# Reading the interface between a nanobody and a fungal But2 domain

A tryptophan on a loop is the landmark of this site, which also offers hydrophobic strand residues and a run of charged and polar loop residues. The target is a ubiquitin 3 binding protein But2 C-terminal domain-containing protein from Pleosporales, and the binder is a 126-residue nanobody. All structures and binding changes here are computed, and none has been confirmed by measurement.

Target: MRTFFIASLAFGISTTAKDLVERRLPSLIVPLSKYQADVPQNTQKKVYIDHNIFTEVSFDVPSNNATECKLGFYINTEPTRGAPWTIWGEAPYLFDVLRLRPIMNKDADTWNRHPEIDGWAATVEVSKSGDVNIFGGRLPCVKGEAAQFLLTPGSERDFGLNWFELKDPLHGITYEMYA

Starting nanobody: QVQLQESGGGLVQAGGSLTLSCAVSGLTSNTDTLGWFRQAPGKEREFVAAIRIHRAITYYTDSVKGRFTISRDNAKNTVFLQMNSLKPEDTAVYYCAARDLASGSSSNPQETYSYWGQGTQVTVSS

In silico complex, binder last:
Amino acid sequence: MRTFFIASLAFGISTTAKDLVERRLPSLIVPLSKYQADVPQNTQKKVYIDHNIFTEVSFDVPSNNATECKLGFYINTEPTRGAPWTIWGEAPYLFDVLRLRPIMNKDADTWNRHPEIDGWAATVEVSKSGDVNIFGGRLPCVKGEAAQFLLTPGSERDFGLNWFELKDPLHGITYEMYA
Amino acid sequence: QVQLQESGGGLVQAGGSLTLSCAVSGLTSNTDTLGWFRQAPGKEREFVAAIRIHRAITYYTDSVKGRFTISRDNAKNTVFLQMNSLKPEDTAVYYCAARDLASGSSSNPQETYSYWGQGTQVTVSS
């Protein structure tokens, strides 16, 4: 039986106009440092990414009626309310968001021992002016569970970036749910 | 374990074209980049081109920009190097290579690649 989907070919009109129902910031931010490769760092307030420091992030995903979930990334450049963030080194400034098996342990995870990487979720491009492009980023809605990721360099160039996770003004990586 | 096998090398006239293939097996979620290097007689191995596995972002050494194209067929786990407008200076053994995300950065890109194929000879006659 053939199904005809008018909505799938709508002329710029979305048949599934979804609204944001939830935006979560990471509940855990755990650096994995090559400089202290066997020392757990615990959860921190700042995300670091370079070739010697990866960062694990965990989101507590609520149960709700969402049908679409995705990653967000925001850089607030407002001069009077800007969050601290730094980009250094050679362009392009890219980071990968890799899915982890959701067994992060802030008291035990290290560079040499952390949860297995389970796939790729997104690649994020950031400019020194704070422009953001996200490639991929569509996620399974893992309602009532943790969604956990490893943030790693998305380029072999020598570079790094760091930022604080802030809700207001919005700044950093988010887990977003739409219905 | 990552294994790489090159093919498609041969003899070609200057100005001609050639496509190299690299069959890739054993990729892990830790592998982030696939690349091509070359080594001419009496010279050090040099970077030619690379492609990111998760996002098809490509990089080229200056001497091949506009002439060479790296691409990947995800369904067949194959990496290609399309070489156009070949010059005698392109004569070398060409190697396929793979990079792990933990390899770091270096001014010498070959130092960050952990897995290498056996190479395929490309000879460009004048």

Numbering is sequential along each chain, with no antibody scheme. Each variant is built on, and compared with, the parent sequence, meaning the best design so far.

## CDR2, CDR3 and the target's acidic residues

By the model's reckoning, R99V is a much weaker binder than the parent sequence. Binder R99, in CDR3, lies against target E156, and with valine there is no reliable bound structure. A short, neutral side chain probably cannot replace a long, positive one beside a carboxylate.

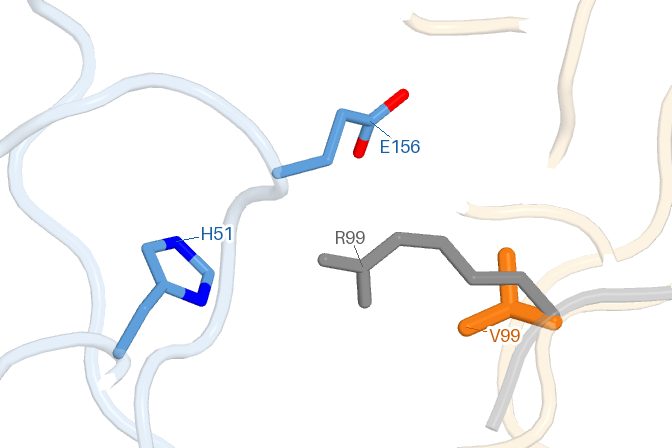
R99V on the parent pose near target H51 and E156, with the old side chain gray, the new one orange and target residues blue. These views use one predicted model apiece and draw its polar contacts as dashes; the text follows the consensus of the predictions, so the two can differ.

The predicted outcome for R52Q+L101P is a large loss. Binder R52, in CDR2, forms a salt bridge with target D96 and hydrogen-bonds to the backbone of P153 and G154, while binder L101 rests on target F54 and T152. The variant finds no convincing pose. Glutamine gives up the charge and proline constrains CDR3, so either could be responsible.

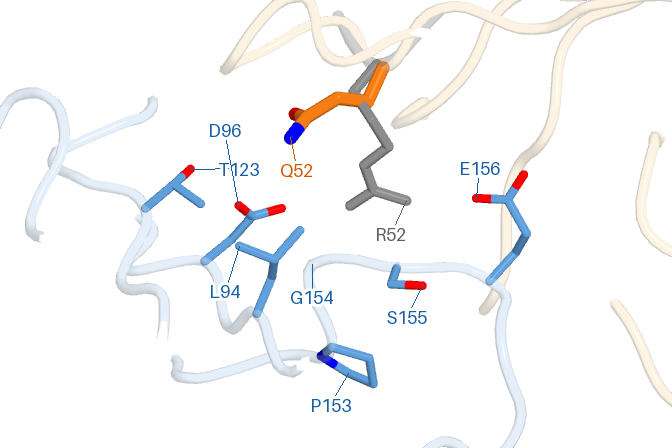
R52Q on the parent pose, with target D96, P153 and G154.

In the prediction, L101F+Y113P looks like a far worse binder. The parent's L101 sits on target F54 and T152, its Y113 only grazes target E156, and the variant cannot be placed with confidence. The ring may be too bulky, or the proline may distort the base of CDR3.

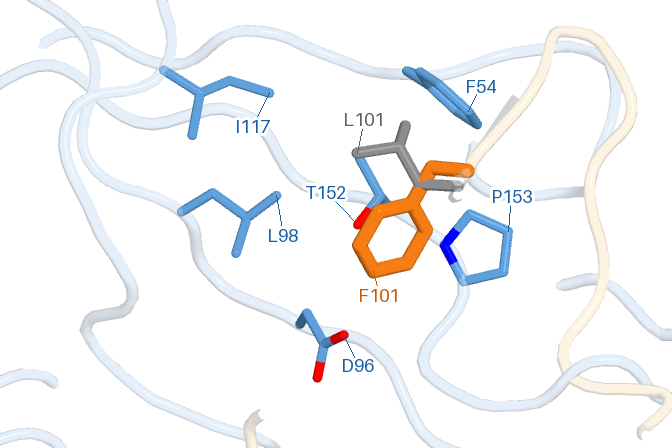
L101F on the parent pose, near target F54, L98 and T152.

G104S is modelled as a much weaker binder. Binder G104 merely brushes target H51, yet serine leaves the pose uncertain. So faint a contact explains little; CDR3 may need the backbone angles that glycine allows.

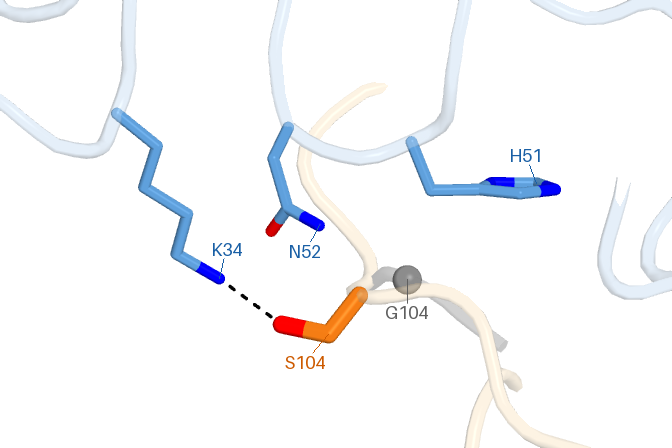
G104S beside target K34, H51 and N52.

Engineered into the parent sequence, I57E+Y59W sharply loosens predicted binding. In CDR2, I57 leans on target L94, and Y59 skims target P92 and G154 to E156. No dependable complex emerges. A new negative charge near an acidic surface could be at fault, as could the larger ring.

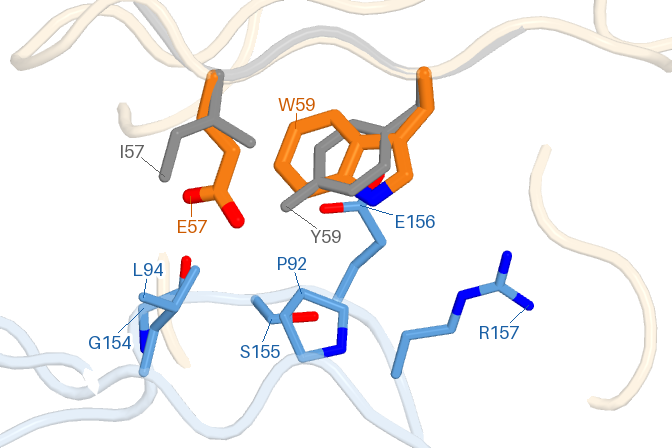
I57E+Y59W on the parent pose, near target P92, L94 and E156.

With R99Y, computed binding is far down. Tyrosine replaces the arginine against target E156, and the model cannot settle on a pose. Since a large polar ring fares as poorly as valine, size alone seems unable to stand in for arginine.

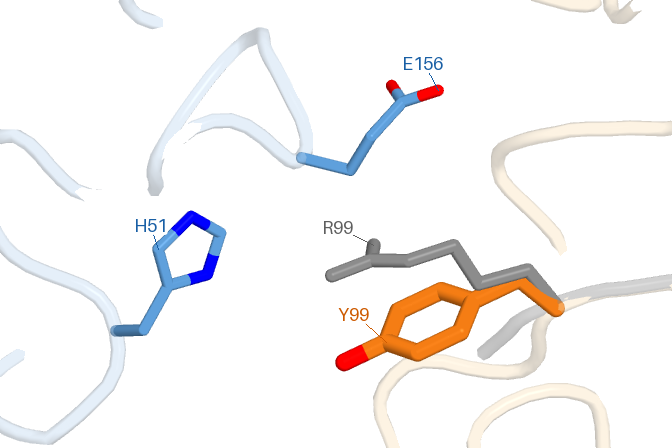
R99Y on the parent pose, near target H51 and E156.

The model rates Y59N+R99N a much weaker binder. Both parent residues lie by target E156, Y59 only lightly, and the variant has no trustworthy pose. This fits a need for arginine at binder position 99, though the second edit may contribute.

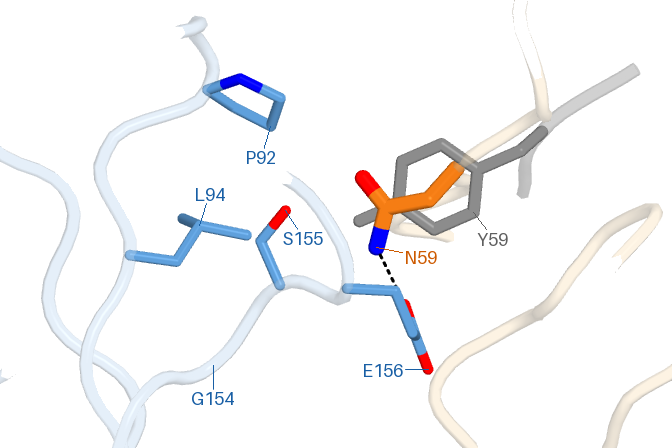
Y59N beside target P92 and G154 to E156.

For R99L+L101Y, the predicted outcome is a heavy loss. The edits replace the side chains facing target E156 and F54, and no clear binding mode remains. Losing arginine is costly in the single variants, so this says little about tyrosine at binder position 101.

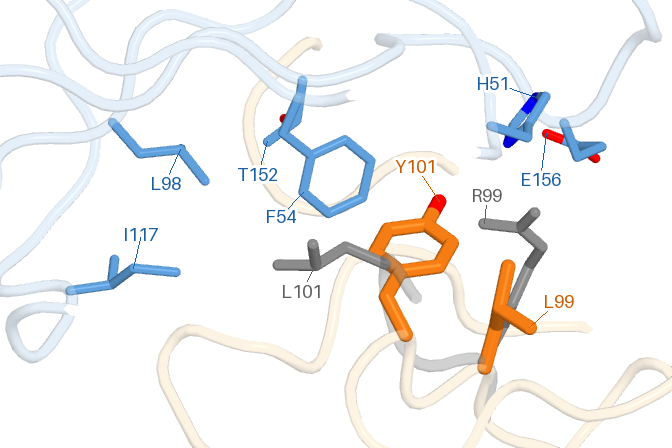
R99L+L101Y on the parent pose, near target F54, T152 and E156.

## CDR1 and the patch around target F54 and W111

T31I looks like a better binder in the model and becomes the parent sequence. Neither threonine nor isoleucine at this CDR1 position holds a steady contact with the target, so contacts do not explain the gain. An effect on the loop's own shape is one possibility.

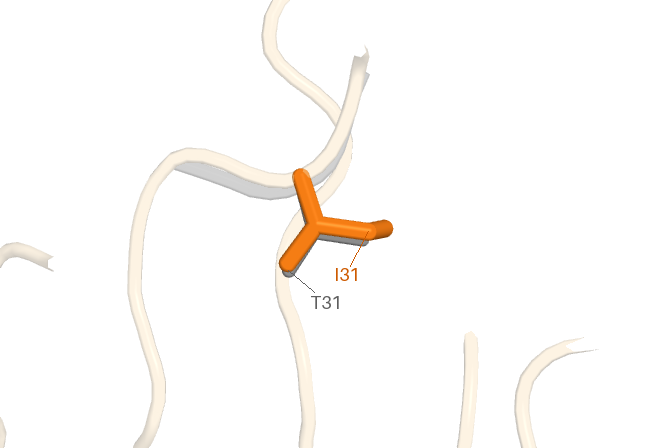
T31I, with no target residue close enough to be drawn.

H54Y+A102F is predicted to be a much stronger binder, and both edits are carried forward. Binder A102 only brushes target K34, F54 and W111, whereas F102 nestles against F54, W111 and H114 and makes a backbone hydrogen bond to W111. In CDR2, Y54 keeps histidine's contact with target W120 and adds L98.

Elsewhere, binder Y59 now lies against target E156 and hydrogen-bonds to its backbone, and binder S103 gains a backbone hydrogen bond to target K34. The rings plausibly bury hydrophobic surface that the smaller residues leave open, but neither edit can claim the gain alone.

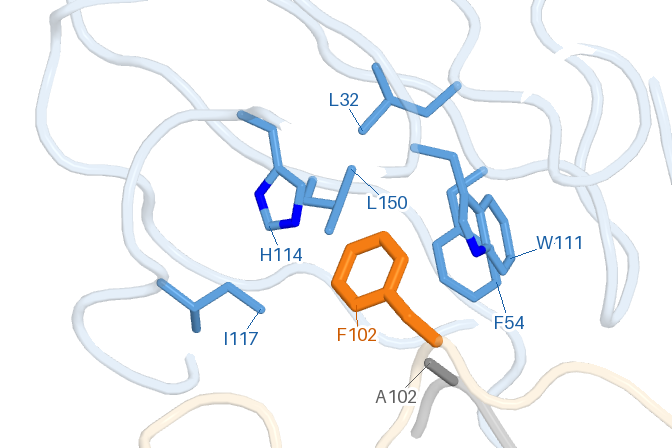
A102F among target L32, F54, W111, H114 and L150.

Introduced into this parent, L101E greatly loosens modelled binding. Leucine's contacts with target F54 and T152 give way to an unresolved pose. This single edit points to the cost of putting a carboxylate in a largely hydrophobic spot.

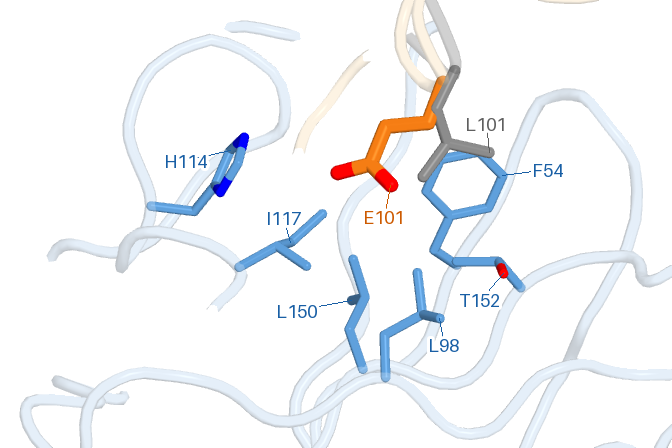
L101E on the parent pose, near target F54, L98, L150 and T152.

## The flanks, along target H51, N52 and G154 to D158

I57F+R99N sends predicted binding far down. In this parent, I57 lightly touches target L94 and G154, and R99 lightly touches target H51 and E156; neither replacement keeps a steady contact. Binder R52 and Y59 lose their hydrogen bonds to the backbone of target P153 and E156, respectively, and binder R55 leaves target F135.

Added packing by binder Y54 and F102 does not compensate. Arginine 99 may help hold the binder along the acidic loop even when its direct contact is light, although I57F could share the blame.

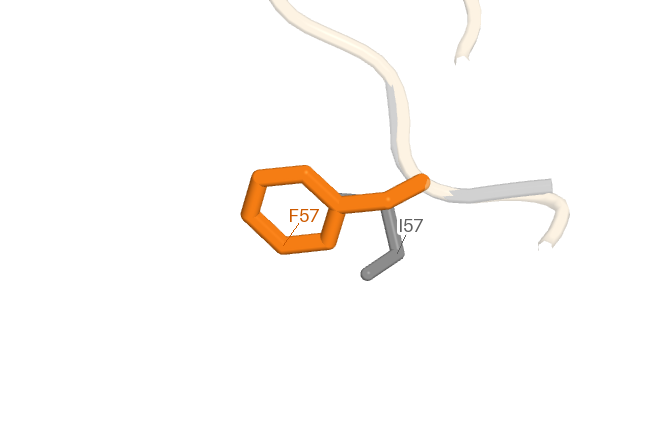
I57F with the parent laid onto the variant's pose, and no target residue close enough to be drawn.

By the model's estimate, G104A+S105G is a weaker binder. Binder S105 hydrogen-bonds to target N52, while G105 only grazes target H51. A104, like the glycine before it, makes just faint contacts. Some contacts appear elsewhere, but binder S103 and Y59 lose their hydrogen bonds to target K34 and E156. The loss could reflect the missing serine, a preference for glycine at position 104, or both.

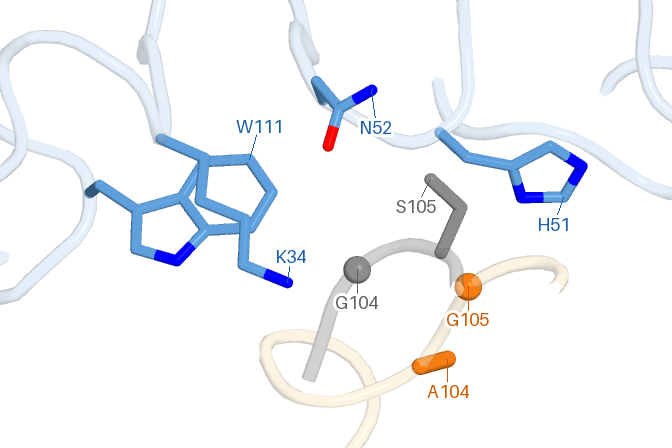
G104A+S105G beside target K34, H51, N52 and W111.

The computed outcome for T33S+L101I is a wash, so the parent sequence stays. In CDR1, serine keeps threonine's hydrogen bond to target E156. Isoleucine still sits on target F54 but no longer on T152. Both swaps preserve the side chain's character, which probably explains the tolerance.

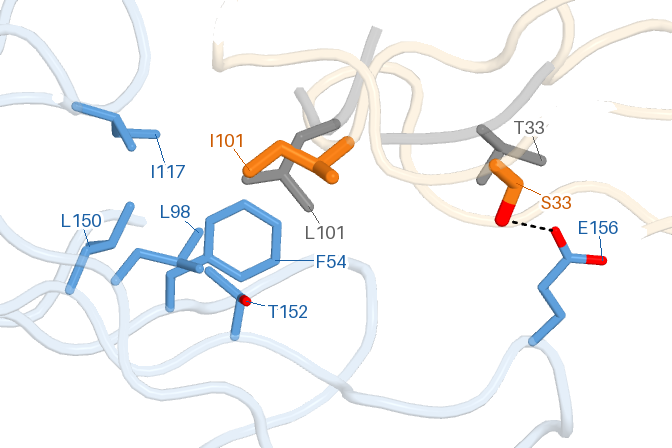
T33S+L101I near target F54, T152 and E156.

T33A+S105F looks like a better binder in the prediction, and both edits are kept. Alanine gives up the hydrogen bond to target E156. F105 lies against target H51 and D158 and retains the backbone hydrogen bond to N52, though it lacks serine's hydroxyl.

Binder N30 gains a hydrogen bond to target H114, and binder Y54 shifts from target W120 to I117 and G119. Binder R55 leaves target F135, and binder Y59 loses its bond to the E156 backbone. Similar shifts occur in weaker variants, so the new ring is an appealing explanation, but its effect is not separated from that of T33A.

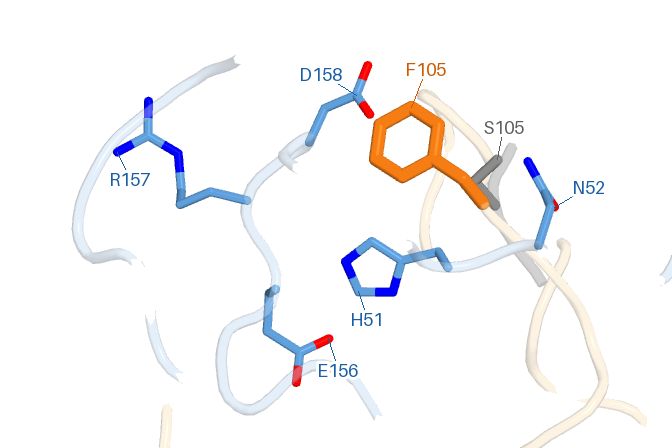
S105F beside target H51, N52 and D158.

## The whole interface

The best design is T31I+T33A+H54Y+A102F+S105F. It is predicted to bind far better than the starting nanobody, with a confidently modelled interface.

Final nanobody: QVQLQESGGGLVQAGGSLTLSCAVSGLTSNIDALGWFRQAPGKEREFVAAIRIYRAITYYTDSVKGRFTISRDNAKNTVFLQMNSLKPEDTAVYYCAARDLFSGFSSNPQETYSYWGQGTQVTVSS

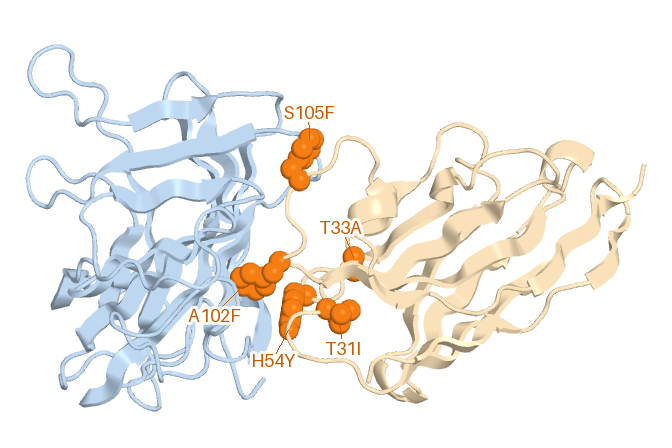
The final complex, with the target pale blue, the binder pale orange and side chains that differ from the start as orange spheres.

The predictions favor positive charge facing the target's acids. In the final model, binder R52 forms salt bridges with target D96 and E156, binder R55 with D96, and binder R99 with E156. The evidence is firmest for R99, since every variant that replaces it is predicted to bind far worse.

They also favor hydrophobic cover around target F54 and W111. Binder position 101 suits leucine, with isoleucine apparently tolerated, while F102 reaches target L32, F54, W111, H114 and L150. On either side, binder Y54 covers target L98, I117 and G119, and binder F105 covers target H51 and D158. Each of these rings arrives in a paired edit, so its own worth is uncertain. Isoleucine at binder position 31 helps for reasons the contacts leave open.

The predictions argue against replacing binder R99, putting an acid at position 101, or giving G104 a side chain. Variants that alter binder R52, I57 or Y59, or put proline or an aromatic ring at position 101, also fare poorly, though always alongside another edit.